User: The target is a bacterial GST N-terminal domain-containing protein.

Target sequence: MECLGPAEEPAKDHLALYYFDGCPFCVRVMRAIDTLRLNVELRNIYENREYLNELREVRGRTTVPVLRITSADGEDRWMPESADIVRYLQATYGQAAA

Starting antibody Fv, with heavy and light chains each numbered sequentially: VH: QVQLQESGPGLVKPSETLSLTCTVSGFTSTRPVDHWVRQAPGKGLEWLGVIDSDGFTIYNTPFTSRLTISVDTSKNQFSLKLSSVTAADTAVYYCARMDVDTIAHWGQGTLVTVSS VL: EIVLTQSPDFQSVTPKEKVTITCRASQSVSVDLHWYQQKPDQSPKLLIKHASQSISGIPSRFSGSGSGTDFTLTINSLEAEDAATYYCQQDYGGRSTFGQGTKLEIK

Backbone model:
Amino acid sequence: MECLGPAEEPAKDHLALYYFDGCPFCVRVMRAIDTLRLNVELRNIYENREYLNELREVRGRTTVPVLRITSADGEDRWMPESADIVRYLQATYGQAAA
Amino acid sequence: QVQLQESGPGLVKPSETLSLTCTVSGFTSTRPVDHWVRQAPGKGLEWLGVIDSDGFTIYNTPFTSRLTISVDTSKNQFSLKLSSVTAADTAVYYCARMDVDTIAHWGQGTLVTVSS
Amino acid sequence: EIVLTQSPDFQSVTPKEKVTITCRASQSVSVDLHWYQQKPDQSPKLLIKHASQSISGIPSRFSGSGSGTDFTLTINSLEAEDAATYYCQQDYGGRSTFGQGTKLEIK
């Protein structure tokens, strides 16, 4: 077999960003997502109350942005703080000399 | 509680730079988000821009070439510079701070007049 | 730019009556619309956030409703102290705008 069709992608982390639109810290993270061309699910906590409730239940507070990182084996990591989120995204998905 | 006070010259000549400082006192967040809003005499409110504690800014589109907002977290201050002013920039200037997710704390405002 | 158009520009109202002020956005702002009261020579004061959420310390006669493009501030049983100018504000997408204001006077 010399010519392969599209292969199934390896299992990847699923990324979800909890945010609201009037939040400059959130805009900073969304800018990094756009620059890195990442596929991140956007979860607006004021458009869907379910997202707000998830933050309150898991973190004990509703501050945003929060990046939820779900690994291929189902483990969740909840990362607050826009600076930490941007650093993580750049370090994990940034192209080092591609 | 949180108190904001604008300071700076009340009179600025046309073509010069309007410069204001907002000093924040009382209980403060570790991650403040601060706004500048103005109101021409007898007119409505006009949002100018926002800055976070890391210095990230978003400006109202008409002002992007003339407006600079900056923050000095060590002094609990943030500032506004508006270059190349005209009479149309005469207004009461308010600084304001978000409470969680919405602007809730306002300074008393300071009138800046642009006149020869 | 998202333009907010308030209606009416001005209204003279009688105490104890119900007052309704509308705000229409030129495009959807979801629920990211907030209401402020400004009395003469005073700073604005937040009344309602995110279309309908109450603010601690604000009288319960103030309520808000709407989503998308059409929003309403309601004052149920107006009091004399409510004479003021009212503004809606949107902050959808990080840039904000204000409506032109609605001035209420008490007869």

Advisor: Nothing here is measured in a lab: the structures are predicted, and each effect is judged by how the model scores the interface.

User: What does light D91S do in the first round?

Advisor: Light D91S is expected to hurt. The aspartate in CDR-L3 rests against target G22, and with serine the model cannot place the antibody reliably. The shorter side chain may lose that fit against the target loop. The starting sequence remains the working design.

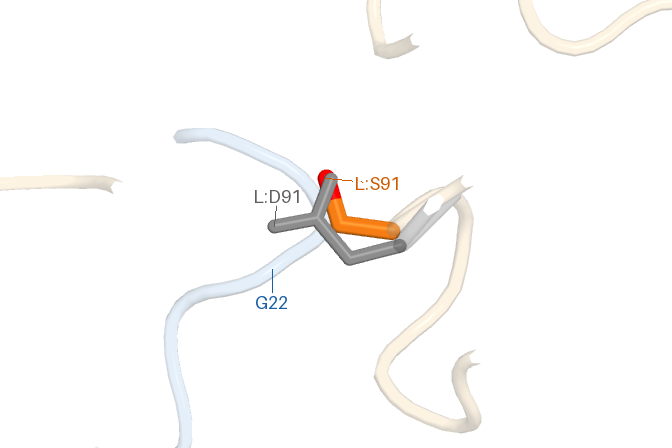
Light D91S beside target G22, with the old side chain in gray, the new one in orange and target residues in blue. Each close-up shows one of several predicted models, with close polar atoms joined by dashes; some don't hold up in repeat predictions, and the text doesn't count them.

User: What about heavy M98L?

Advisor: Predicted binding is weaker with heavy M98L. The methionine in CDR-H3 lies against target F20, while the leucine variant has no dependable structure. Both residues are hydrophobic, so the difference may lie in methionine's flexible, unbranched shape.

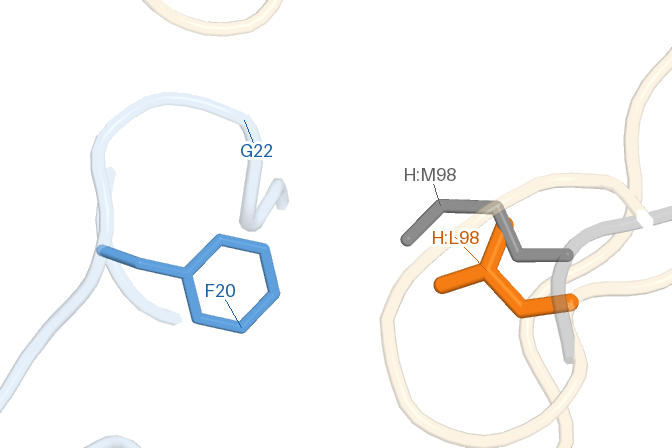
Heavy M98L with target F20 and G22.

User: And heavy R31I?

Advisor: The modelled interface deteriorates sharply with heavy R31I. This CDR-H1 arginine leans on target F25 and forms a salt bridge with target E81. Isoleucine is uncharged, shorter and branched near the backbone, but its complex is too uncertain to show which difference matters.

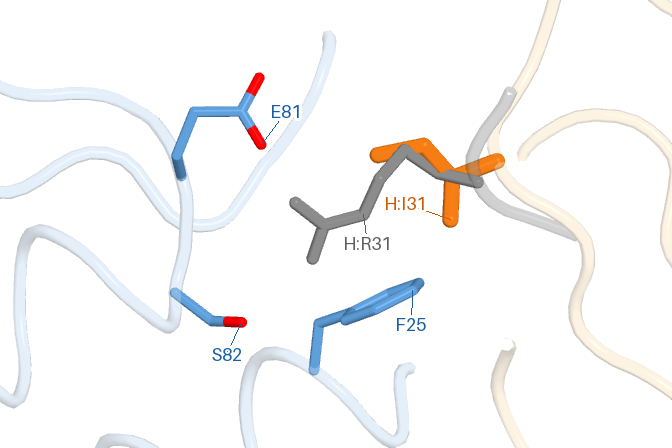
Heavy R31I laid onto the earlier design's pose, with target F25, E81 and S82.

User: How does light D32Y fare?

Advisor: Light D32Y is inferior by the score. The aspartate in CDR-L1 sits close to target D21, an unfavorable pairing of negative charges. Tyrosine removes the charge, yet no convincing arrangement emerges. Its ring may be too large for the space.

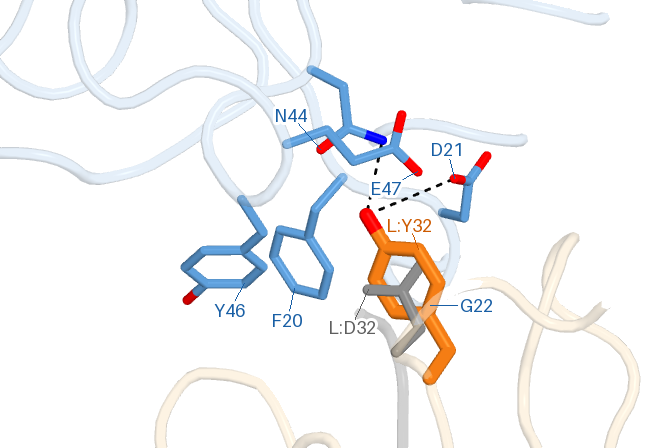
Light D32Y among target F20, D21, G22, N44, Y46 and E47.

User: What happens with heavy D52A?

Advisor: The modelled interface improves, and heavy D52A enters the working design. The aspartate in CDR-H2 touches target F25, whereas alanine meets both P24 and F25, although heavy V50 loses its contact with P24. A small nonpolar group probably suits this hydrophobic stretch of helix better than a carboxylate, which is costly to shield from water.

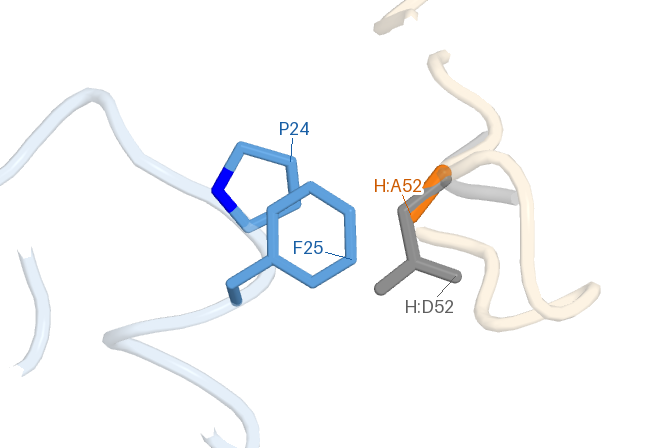
Heavy D52A with target P24 and F25.

User: What does heavy F56L do?

Advisor: Heavy F56L is expected to hurt, so phenylalanine stays. Its ring, in CDR-H2, spans target P24, V27, R28 and R31 along the helix. Leucine keeps only P24 and R28. Heavy V50 regains its contact with target P24, apparently without making up for the reduced coverage in this design.

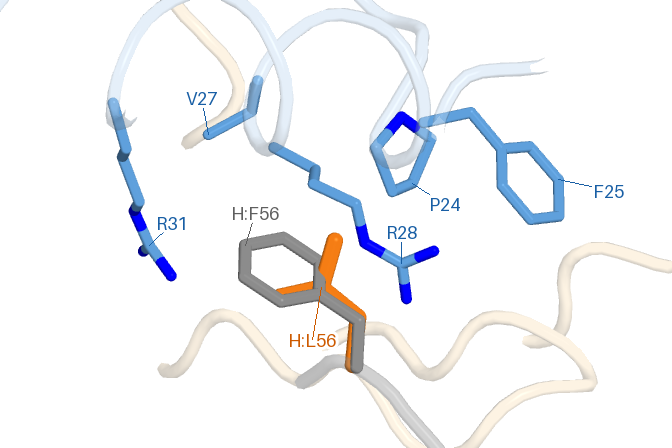
Heavy F56L with target P24, F25, V27, R28 and R31.

User: And heavy F56S?

Advisor: Predicted binding is much weaker with heavy F56S, and the model finds no trustworthy placement. A small polar serine presumably cannot replace the broad surface that phenylalanine lays over target P24, V27, R28 and R31.

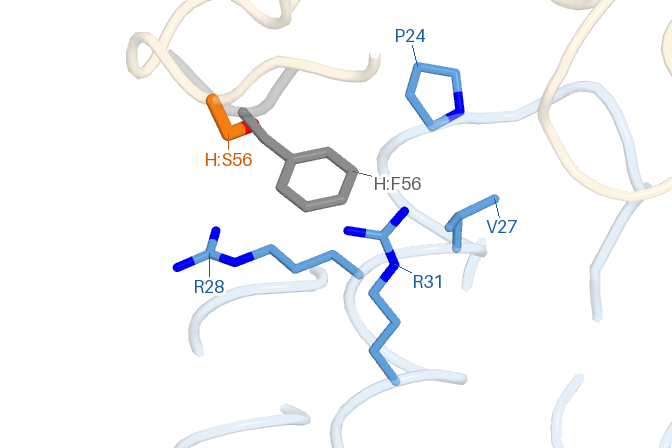
Heavy F56S overlaid on the earlier design's pose, with target P24, V27, R28 and R31.

User: How about heavy V33Y?

Advisor: Heavy V33Y is far inferior by the score. The CDR-H1 valine nestles against target P24 and F25, and with tyrosine the complex becomes uncertain. The likely problem is crowding, since a large ring replaces a compact side chain that already reaches the target.

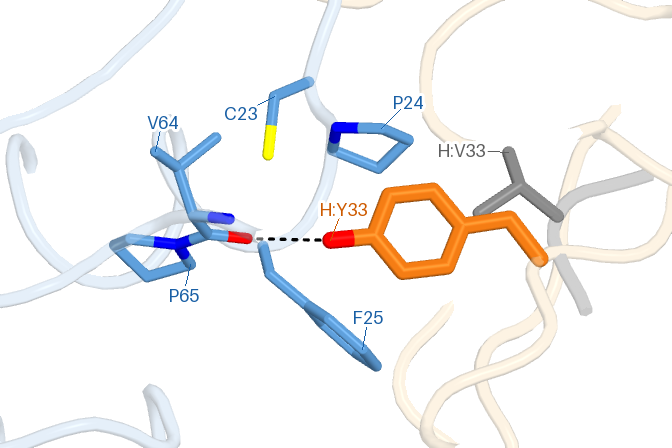
Heavy V33Y with target C23, P24, F25, V64 and P65.

User: What comes of heavy F56W?

Advisor: With heavy F56W, the modelled interface deteriorates greatly. There is no reliable structure to compare with phenylalanine's contacts along the target helix. Tryptophan keeps the aromatic character, so its larger size or different shape may be what fits poorly.

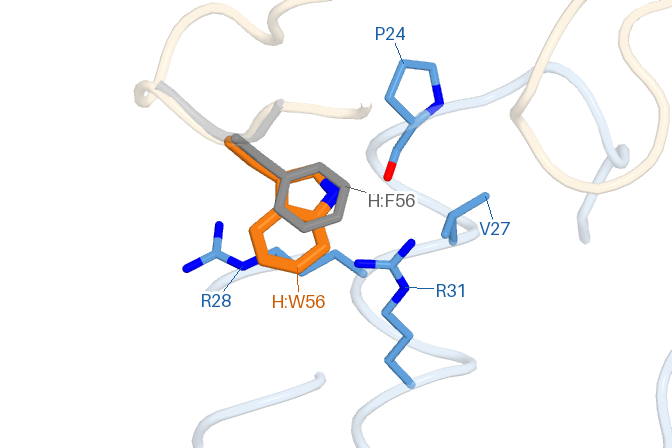
Heavy F56W with target P24, V27, R28 and R31.

User: What is the effect of heavy D54Y?

Advisor: Heavy D54Y is expected to hurt badly. This CDR-H2 aspartate makes a salt bridge with target R28, which neutral tyrosine cannot form. The variant's position on the target is unresolved, so the lost charge pair and the added bulk are both plausible causes.

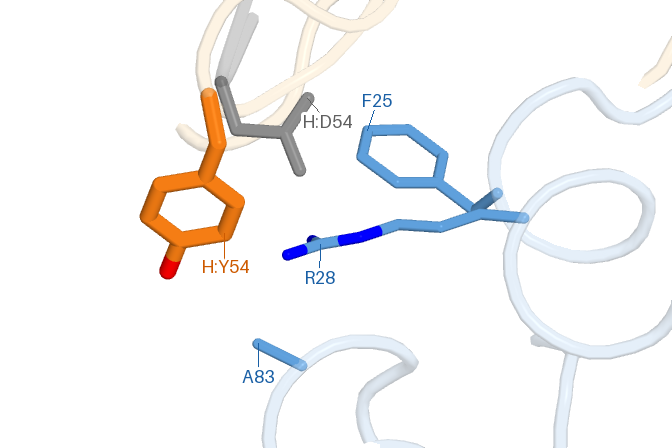
Heavy D54Y laid onto the earlier design's pose, with target F25, R28 and A83.

User: And heavy F56H?

Advisor: Heavy F56H makes predicted binding far weaker, and the model does not settle on a complex. Histidine offers a ring, but one smaller and more polar than phenylalanine's. It probably makes a poor partner for target P24, V27 and the hydrocarbon stems of target R28 and R31.

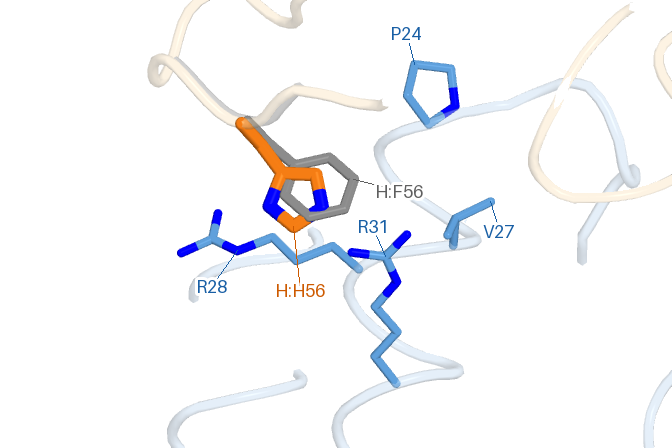
Heavy F56H superimposed on the earlier design's pose, with target P24, V27, R28 and R31.

User: How does light Y92K fare?

Advisor: Light Y92K is superior by the score and joins heavy D52A in the working design. At this CDR-L3 position, both tyrosine and lysine lie against target D21. A positive charge near that aspartate may explain the gain, though no salt bridge is modelled. Elsewhere, heavy M98 loses its contact with target F20.

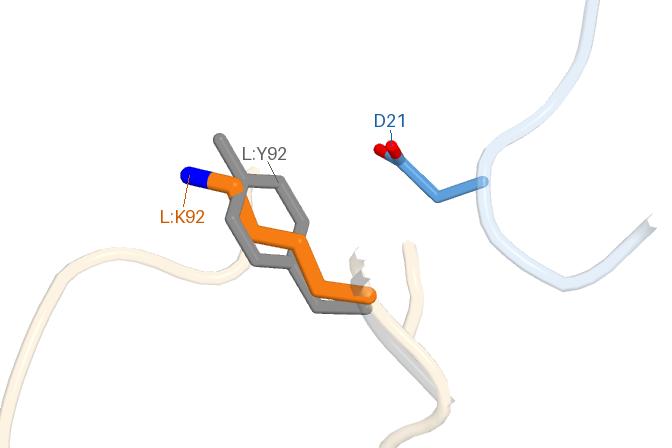
Light Y92K beside target D21.

User: What about heavy R31M?

Advisor: Predicted binding is about the same with heavy R31M, so arginine stays. In the current working design, the arginine touches target F25 and hydrogen-bonds to the backbone of target V64. Methionine keeps only the F25 contact. Set beside the isoleucine result, this suggests that a long, flexible side chain matters more than charge, although the two substitutions are made in different backgrounds.

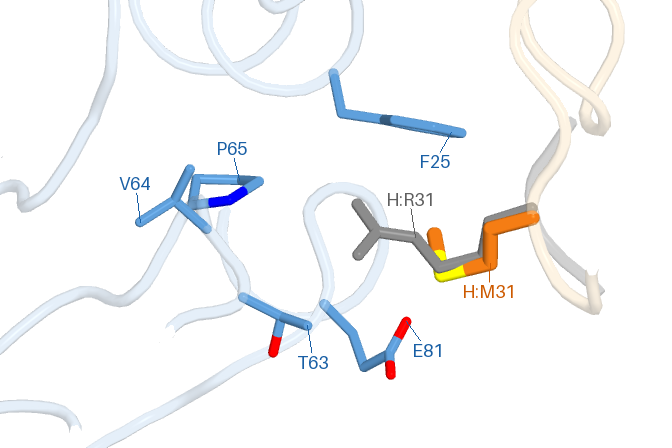
Heavy R31M with target F25, T63, V64, P65 and E81.

User: What happens with heavy F56G?

Advisor: The modelled interface deteriorates severely with heavy F56G, leaving no credible placement. Glycine has no side chain to cover target P24, V27, R28 and R31, and it may also loosen the CDR-H2 loop.

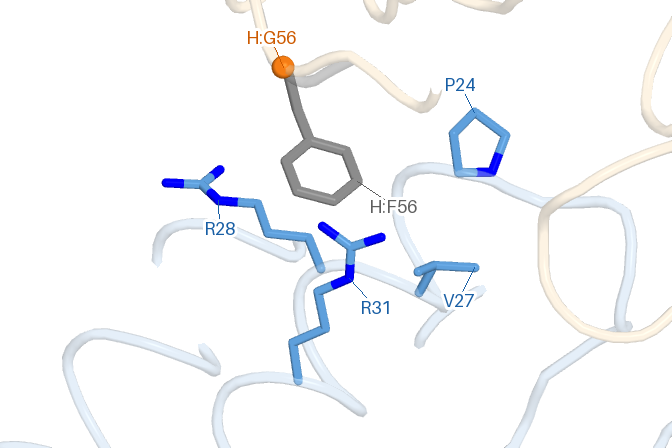
Heavy F56G overlaid on the earlier design's pose, with target P24, V27, R28 and R31.

User: And light D32S?

Advisor: Predicted binding is stronger with light D32S, which is carried forward with heavy D52A and light Y92K. The aspartate presses against target D21, putting like charges together. Serine keeps the contact and forms a hydrogen bond to D21. Since tyrosine also removes the charge but scores worse in its earlier round, the benefit probably depends on a neutral, polar side chain that is also small.

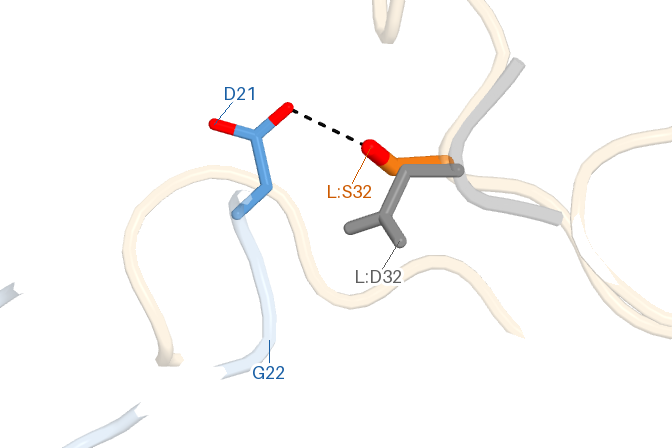
Light D32S with target D21 and G22.

User: What does light G93A do?

Advisor: Light G93A leaves the score essentially level and is not kept. The CDR-L3 glycine only grazes target D21 and V27, while alanine makes a backbone-to-backbone hydrogen bond with D21. The contacts do not explain why that bond brings no gain.

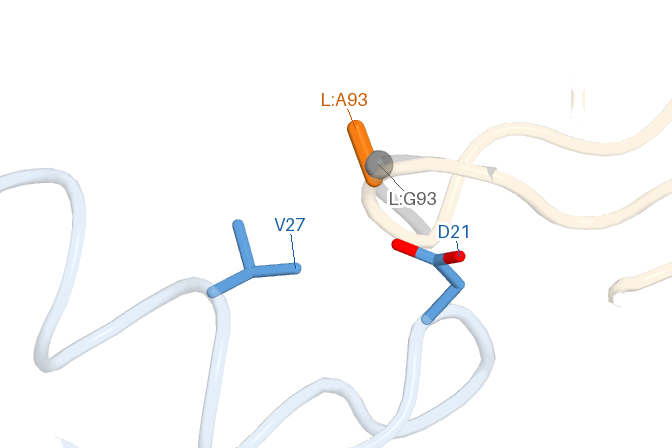
Light G93A with target D21 and V27.

User: How does heavy F56L fare in the current working design?

Advisor: This time heavy F56L is expected to make little difference, and phenylalanine is retained. Leucine again keeps target P24 and R28 while giving up target V27 and R31. The same loss comes with a lower score in the earlier round, so these contacts alone do not account for the result. The light-chain substitutions may make the interface less dependent on this position.

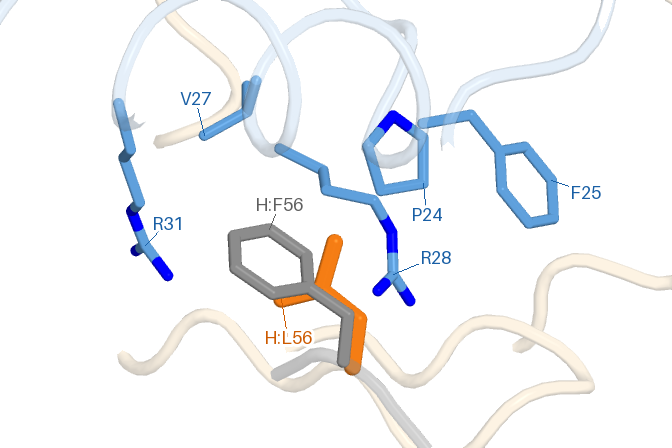
Heavy F56L beside target P24, F25, V27, R28 and R31.

User: Which design is best overall?

Advisor: It is the working design with heavy D52A, light Y92K and light D32S. It is far superior to the start by the score, and its interface is predicted with confidence.

Its sequence: VH: QVQLQESGPGLVKPSETLSLTCTVSGFTSTRPVDHWVRQAPGKGLEWLGVIASDGFTIYNTPFTSRLTISVDTSKNQFSLKLSSVTAADTAVYYCARMDVDTIAHWGQGTLVTVSS VL: EIVLTQSPDFQSVTPKEKVTITCRASQSVSVSLHWYQQKPDQSPKLLIKHASQSISGIPSRFSGSGSGTDFTLTINSLEAEDAATYYCQQDKGGRSTFGQGTKLEIK

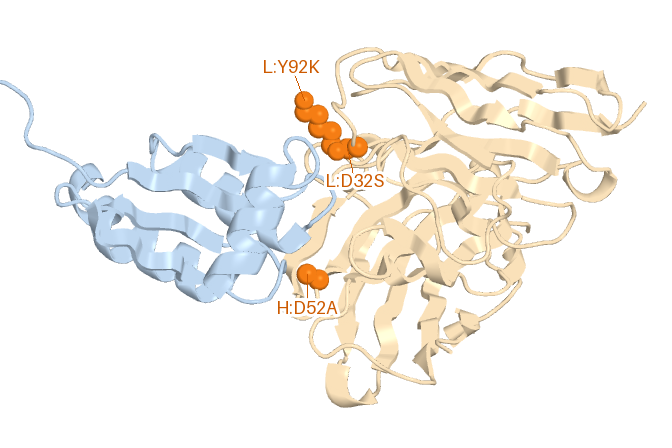
The whole final complex, with the target in pale blue, the binder in pale orange and the side chains of heavy A52, light S32 and light K92 as orange spheres.

User: What does this target want from a binder?

Advisor: Along the target helix, the predictions favor nonpolar side chains of well-matched size. Compact heavy V33 and A52 cover target P24 and F25, and heavy I58 meets P24 and V27. Heavy F56 stretches from target P24 to R31, with leucine matching it only after the light-chain substitutions. Heavy D54 supplies a negative charge for target R28, and heavy position 31 appears to need a long, flexible side chain, arginine or methionine, against target F25.

Around target D21, the predictions favor a small hydrogen-bonding residue at light 32 and lysine at light 92, alongside a backbone hydrogen bond from light G94. Light D91 is preferred to serine beside target G22. Heavy M98, which touches target F20 again in the final model, is preferred to leucine. Heavy D101 and light S30, V31 and H50 cover the patch around target Y46 and E47, though no round tests them.

The predictions argue against aspartate at heavy 52 or light 32, tyrosine at heavy 33, heavy 54 or light 32, and isoleucine at heavy 31. At heavy 56, they favor avoiding tiny, polar or oversized replacements for phenylalanine.